The starting design is an 80-residue minibinder that rests its third and fourth helices against a bacterial cupin type-2 domain-containing protein, mostly along the target's loops. All structures and effects described here are computed, and none has been confirmed by experiment.

Target sequence: MKDNIFSNTPSLITGEIFSELLKCRNVVIQKIVSSDKPDHIIYNQPQDEWVILLQGKATLQLENNIINLTSGDYLFIPANTCHQVTKTSTNPYCIWLAVHINPED

Starting design: LPEWQIMLAELYEEYKDQDEKVGAILREALASLRSPDFDKREFFRMLNEAINSSGSLPPEFPERLIAIKERAAEQFNAQQ

In silico complex, binder last:
């Protein structure tokens, strides 16, 4: 079924809203909509993650590296790597597509 | 218990009957704190859902829940 990642974007006050677009085998694909008040949470997850910023501007800290993103920018976050979204834009809010890859057996 | 967990429980008890959806979300978030399968990402997702779904509640509700979320974040970040 065809859909559009920019359709039906919710309003939000804080943090992020996650929507699962696909779960297939060891891969999960999510749409993420960020407010301008990111949850300043440091994550260190067991999945590899590929993420693209489709709309907006953001700053991400990947271990000791500060990475500024504009729309169309993507990066790979290896498993077990501390990362944090530290800034996200308003007007427009950030829309991301994230691909999480669990280890295979 | 950390103070923010007490604050979260108190906020739940105060507002649970004013909005059924928000009440259910907070109940699940509180229950997750006692689960051996606790998932930090899911916990913060639930808090954000409650905040973002609070349009029918007095404005002090999202303000208090945001403050609780910030305190929780500080604690979890300190633990890494």
């Amino acid at each position: 079924m065809k859909d559009n990642i920019f359709s039906n974007t919710p309003s939000l006050i804080t943090g992020e809203i996650f929507s699962e677009l696909l779960k297939c085998r060891n891969v999960v694909i999510q749409k993420i909509v960020s407010s301008d008040k990111p949850d300043h949470i440091i994550y260190n997850q067991p999945q590899d993650e590929w993420v693209i910023l489709l709309q907006g501007k953001a700053t991400l800290q990947l271990e000791n590296n500060i990475i500024n993103l504009t729309s169309g920018d993507y990066l790979f976050i290896p498993a077990n790597t501390c990362h944090q979204v530290t800034k996200t834009s308003t007007n427009p809010y950030c829309i991301w597509l994230a691909v999480h890859i669990n280890p295979e057996d | 218990l950390p103070e923010w967990q007490i604050m979260l429980a108190e906020l739940y008890e105060e507002y649970k009957d004013q909005d059924e959806k928000v009440g259910a979300i907070l109940r699940e978030a509180l229950a997750s704190l006692r689960s051996p399968d606790f998932d930090k990402r899911e916990f913060f997702r639930m808090l954000n859902e409650a905040i973002n779904s609070s349009g029918s509640l007095p404005p002090e509700f999202p303000e208090r829940l945001i403050a609780i979320k910030e305190r929780a974040a500080e604690q979890f970040n300190a633990q890494q």

On the binder's helix 3, Lys40, Arg41 and Phe44 meet the target's stretch from Ile41 to Gln45, Asn48 hydrogen-bonds to target Asp39, and Ile51 and Asn52 lie against the target loop from Leu12 to Thr14. On helix 4, Lys69 reaches target Thr14 and Asp39, Ala73 touches target Ile41, and Asn77 hydrogen-bonds to the backbone of target His40 and Ile42.

Does A73I, at the helix 4 alanine touching target Ile41, favour binding or disfavour it? It favours it, by prediction, and this mutant becomes the best design so far. Ile73 touches target Asp39 as well as Ile41, so the larger side chain probably fills spare room. Elsewhere, binder Arg41 gains contact with target Phe18 and a salt bridge to target Glu49.

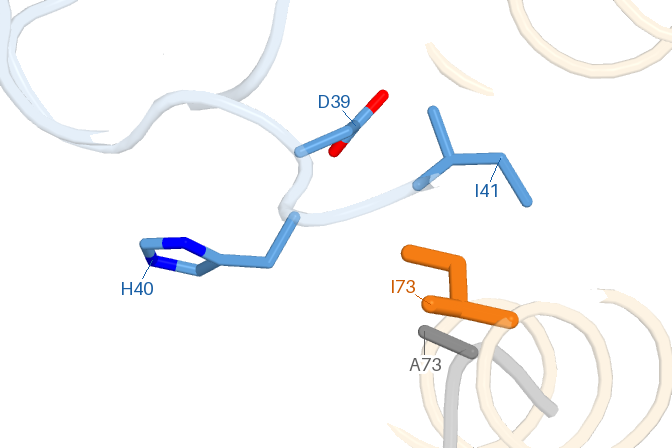
A73I beside target Asp39, His40 and Ile41, with the old side chain in gray, the new one in orange and target residues in blue. Throughout, dashed lines are the polar contacts of just the one model drawn; the text counts only contacts that most of the models share.

What's the verdict on N48D, where the helix 3 asparagine touches target Gly15 and hydrogen-bonds to the target's Asp39 and Glu16 backbone? Unfavourable, with much weaker predicted binding. Asp48 keeps the backbone bond but loses the bond to Asp39 and sets a negative charge beside it. Repulsion is the likely cause, and Asn48 stays.

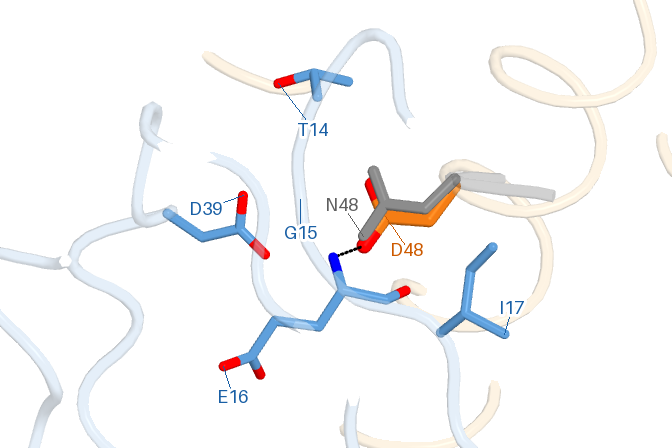
N48D with target Gly15, Glu16 and Asp39.

How's binding affected by K69H, which replaces a helix 4 lysine that hydrogen-bonds to target Thr14 and forms a salt bridge with target Asp39? Very negatively, in the prediction. The mutant cannot be placed on the target with confidence. Histidine is shorter and mostly uncharged, so it probably cannot link the two target loops as lysine does.

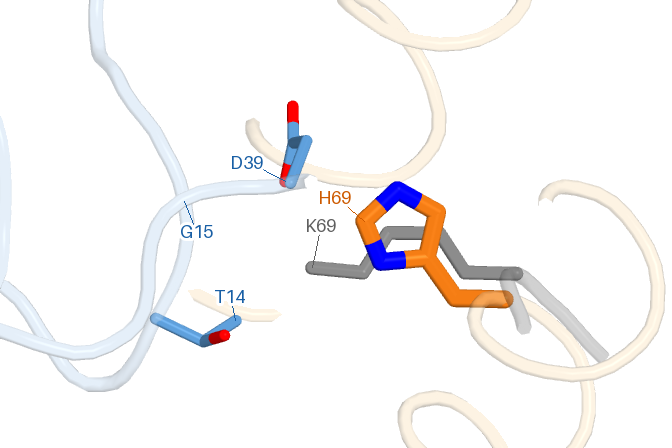
K69H with target Thr14, Gly15 and Asp39.

Binder Arg41, on helix 3, lies against the target's Phe18 and Tyr43, hydrogen-bonds to its Gln45 and pairs with its Glu49. Does R41H help binding or hinder it? It is predicted to hinder it. Of those partners, His41 keeps only Tyr43, and binder Asn48 loses its hold on target Gly15 and Glu16. Arginine's reach and charge both seem useful here.

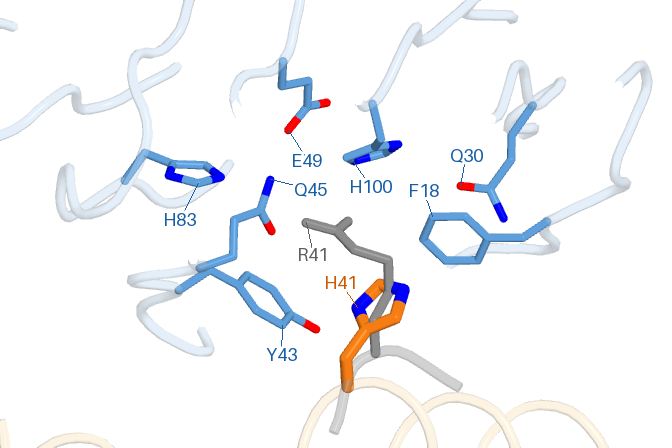
R41H with target Phe18, Tyr43, Gln45 and Glu49.

What's the verdict on R45V, at a helix 3 arginine resting on target Phe18? Neutral: predicted binding is about the same, and the mutation is not kept. Val45 still touches Phe18, which suggests that this contact needs neither a long side chain nor a charge.

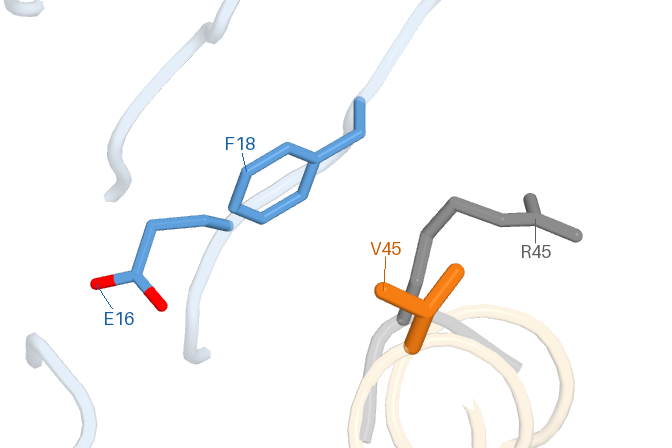
R45V near target Glu16 and Phe18.

How's binding affected by Q80W, at the binder's last residue, a loop glutamine touching target Ile42? It isn't, really, as modelled, so Gln80 stays. Trp80 spreads over target Ile42, Asn44 and Cys82. Extra contact at a chain end, which is often mobile, may count for little.

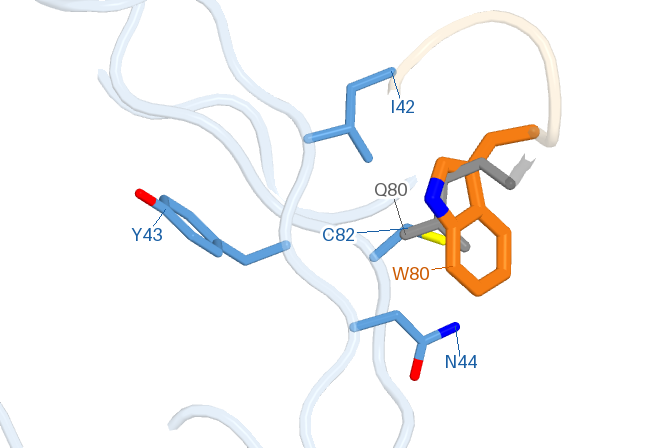
Q80W with target Ile42, Asn44 and Cys82.

Binder Asn52, on helix 3, touches target Leu12 and hydrogen-bonds to the backbone of target Ile13 and Thr14. Does N52P favour binding or disfavour it? Neither, the prediction suggests, and it is not carried forward. Pro52 only grazes target Ser11 and Ile13, while binder Arg45 gains contact with target Ile17. The hydrogen bonds vanish at no evident cost, so asparagine may bring little net benefit here.

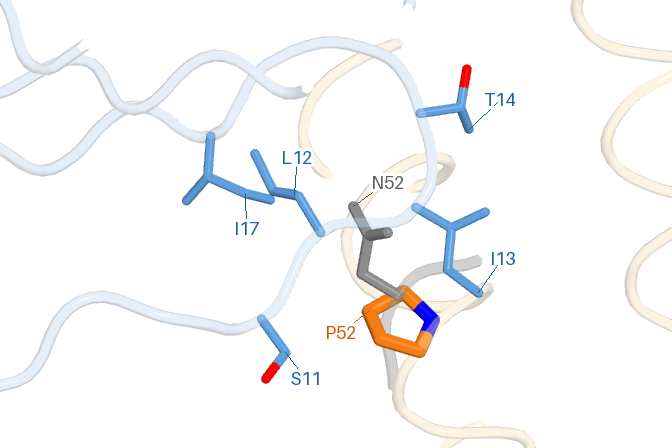
N52P beside the target loop from Ser11 to Thr14.

What's the verdict on F44Y, at the helix 3 phenylalanine that presses against target Ile41? Strongly unfavourable in the prediction, which finds no reliable placement for the binder. Tyrosine adds only a hydroxyl. That group may not fit, or may be buried without a hydrogen-bond partner, though there are no dependable contacts to confirm either idea.

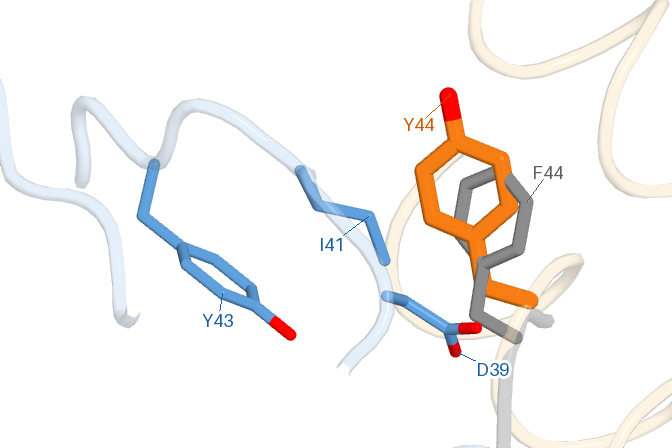
F44Y with target Asp39, Ile41 and Tyr43.

How's binding affected by R41F, which puts an aromatic ring where arginine meets target Phe18, Tyr43, Gln45 and Glu49? Negatively, as computed. The binder sits differently, with its Phe41 against target Ile42, Gln61, Glu63, Cys82 and Gln84. A ring without arginine's polar tip apparently cannot hold the earlier arrangement.

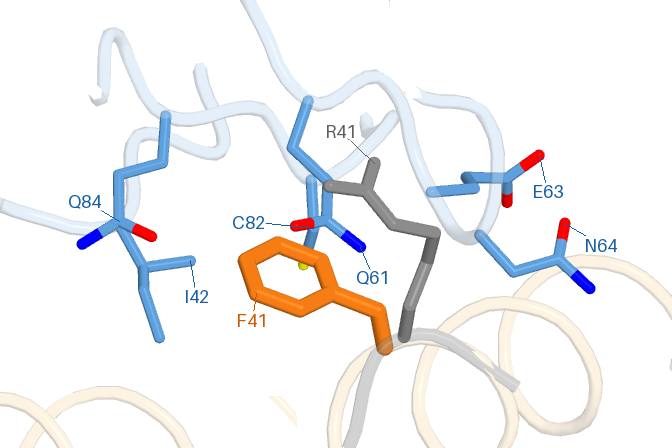
R41F, with the old binder laid onto the new pose, near target Ile42, Gln61, Glu63, Cys82 and Gln84.

Does K69T, at the lysine linking target Thr14 and Asp39, strengthen binding or weaken it? It is predicted to weaken it greatly, and the binder's position becomes uncertain. Threonine can form hydrogen bonds but is short and neutral. Together with the histidine mutant, this points to a need for length and positive charge near Asp39.

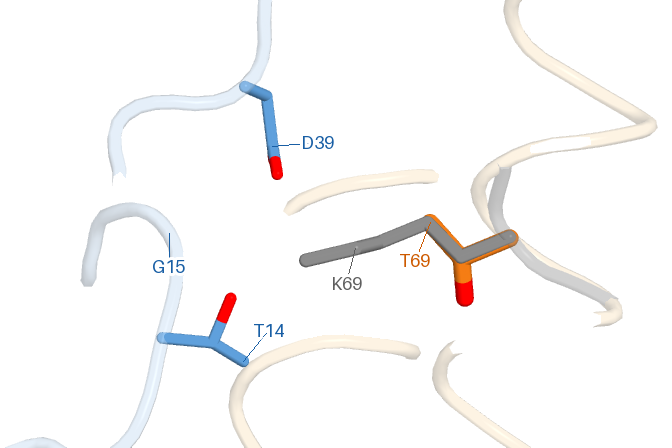
K69T, with the mutant laid onto the earlier design's pose, near target Thr14, Gly15 and Asp39.

Binder Lys40, on helix 3, lies along target Ile41 and Tyr43 and hydrogen-bonds to the backbone of target Ile42. What's the verdict on K40H? Unfavourable, with weaker binding expected. The histidine merely brushes target Ile41 and Ile42, and neighbouring binder Arg41 loses target Phe18 and Glu49. Lysine probably suits the site because its flexible chain covers nonpolar surface while its tip reaches the backbone.

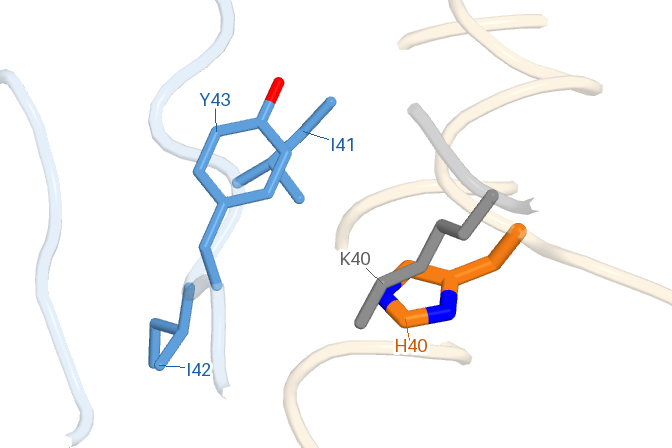
K40H with target Ile41, Ile42 and Tyr43.

How's binding affected by N52S, which shortens the side chain facing target Leu12 and the backbone of Ile13 and Thr14? Positively, in the prediction, and it joins A73I in the best design so far. Ser52 keeps the Leu12 contact and the Ile13 bond but gives up the Thr14 bond. Binder Arg41 also exchanges target Gln45 and Glu49 for a hydrogen bond to target Gln30. Serine may fit this loop more comfortably than asparagine while offering a hydrogen bond that proline cannot.

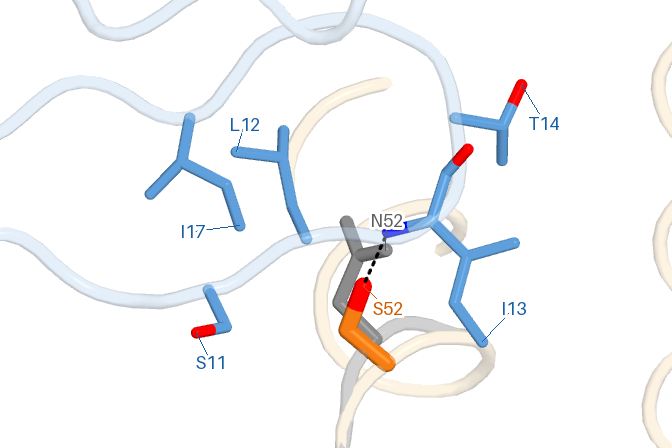
N52S with target Leu12, Ile13 and Thr14.

Binder Arg41 now touches target Phe18 and Tyr43 and bonds to target Gln30. Does R41M favour binding or disfavour it? It disfavours it heavily, as modelled. The binder shifts to another position, with its Met41 against target Ile42, Gln61, Glu63, Cys82 and His83. Methionine is long and flexible, so those qualities seem insufficient without arginine's charged, hydrogen-bonding end.

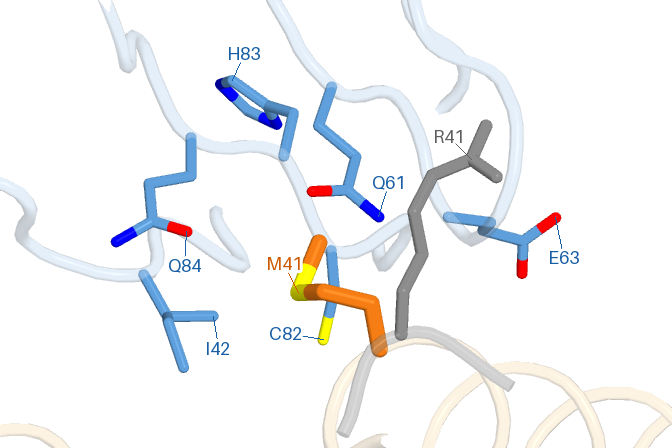
R41M, with the old binder laid onto the new pose, near target Ile42, Gln61, Glu63, Cys82 and His83.

What's the verdict on Q80I, at the terminal glutamine lying on target Ile42? Neutral, with predicted binding essentially unchanged, so glutamine remains. Ile80 touches the same target residue. As with tryptophan, making this position more hydrophobic seems to matter little.

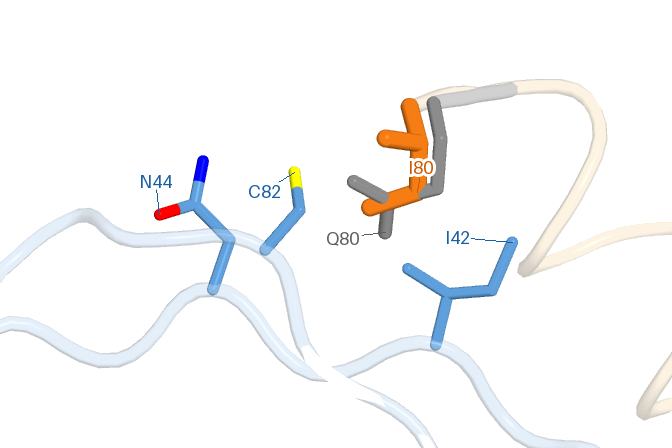
Q80I with target Ile42, Asn44 and Cys82.

How's binding affected by E42Q, at a helix 3 glutamate that only skims target Phe18? Positively, by prediction, and it is added to A73I and N52S in the best design so far. Gln42 settles against Phe18, and binder Gln80 gains a hydrogen bond to the backbone of target Ile42. A neutral amide is probably easier than a charged carboxylate to place against an aromatic ring.

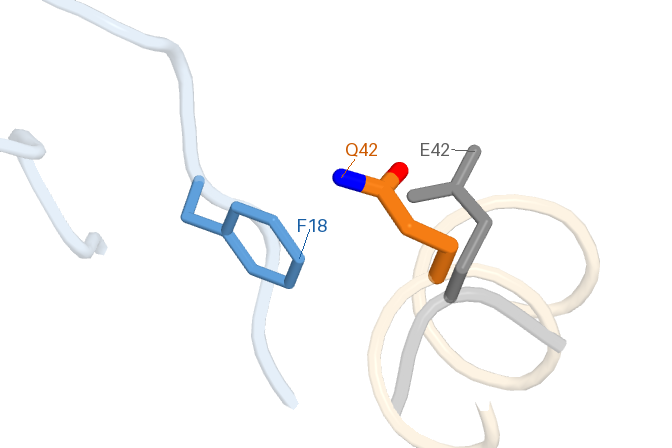
E42Q beside target Phe18.

Binder Ser52 touches target Leu12 and bonds to the backbone of target Ile13. Does S52N, which restores asparagine with Gln42 now present, help binding or hinder it? It hinders it greatly in the prediction, so serine stays. Asn52 regains the bond to target Thr14 and touches target Ile17, but binder Arg41 and Gln42 lose target Phe18, and binder Arg45 loses Ile17. The larger residue may gain its local contacts at the expense of how the rest of helix 3 sits.

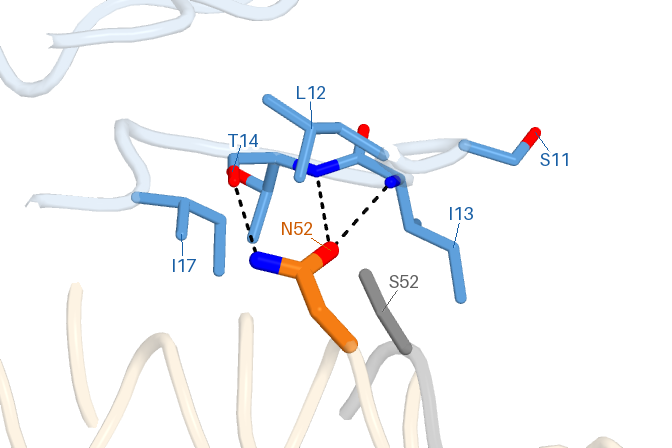
S52N with target Leu12, Ile13, Thr14 and Ile17.

What's the verdict on N48D in the present design, where the asparagine touches target Gly15 and Glu16 and bonds to the target's Asp39 and Glu16 backbone? Unfavourable again, with far weaker binding predicted. This time no dependable bound arrangement emerges. The mutations added since the earlier attempt evidently do not offset the likely repulsion from Asp39.

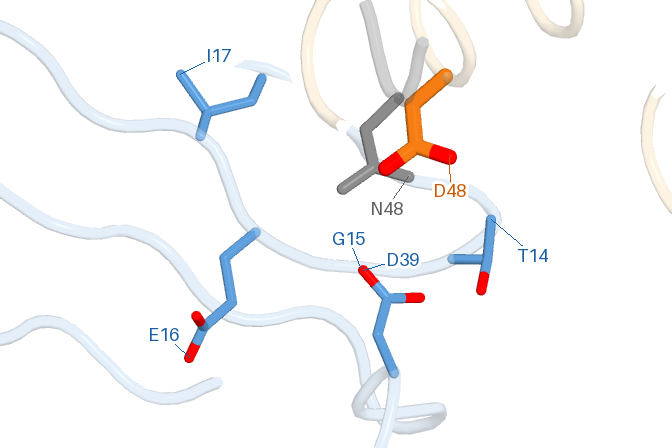
N48D among target Thr14, Gly15, Glu16, Ile17 and Asp39.

How's binding affected by R41N, which puts a short amide where arginine reaches target Phe18, Tyr43 and Gln30? Very negatively, as computed, and arginine stays. Asn41 retains only Tyr43, while binder Lys40, Gln42 and Arg45 lose target Tyr43, Phe18 and Ile17 respectively. Polarity alone appears insufficient: none of the replacements tried here combines arginine's length, charge and hydrogen bonding.

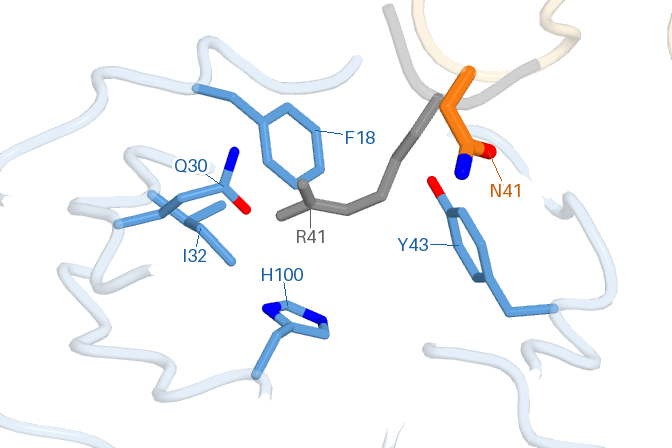
R41N with target Phe18, Gln30 and Tyr43.

The best design overall carries A73I, N52S and E42Q. It is predicted to bind far better than the starting design, and its interface is modelled with confidence.

Final design: LPEWQIMLAELYEEYKDQDEKVGAILREALASLRSPDFDKRQFFRMLNEAISSSGSLPPEFPERLIAIKERAIEQFNAQQ

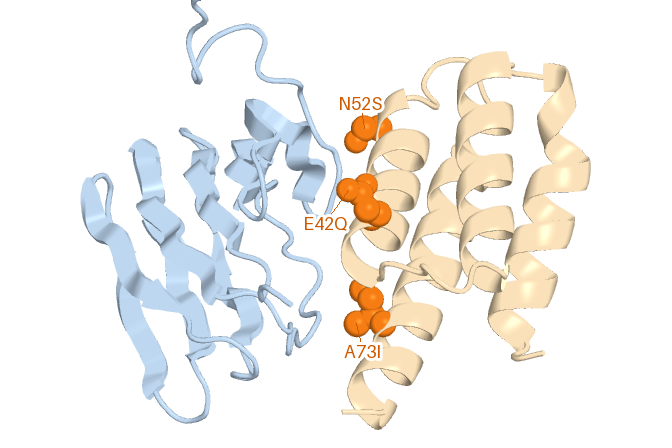
The whole final complex, with the target in pale blue, the binder in pale orange and the side chains that differ from the start as orange spheres.

For this target, the predictions favour a binder that surrounds target Asp39 with compatible partners: a long, positive lysine at binder position 69 and a neutral, hydrogen-bonding asparagine at 48. Against target Ile41, they favour the binder's nonpolar Phe44 and Ile73, along with Lys40, which also reaches the target backbone. Binder position 41 does best with arginine, spanning target Phe18 and Tyr43 and bonding to Gln30. A small, polar serine suits binder position 52, and neutral glutamine suits 42, beside target Phe18. Binder Ile51 and Asn77 also sit in the interface but are untested, while positions 45 and 80 tolerate the changes tried.

The predictions argue against a negative charge beside target Asp39, an added hydroxyl on binder Phe44, asparagine at binder position 52, and shorter or uncharged replacements for binder Lys40, Arg41 and Lys69. They favour keeping helix 3 seated along its length over adding contacts at any one residue.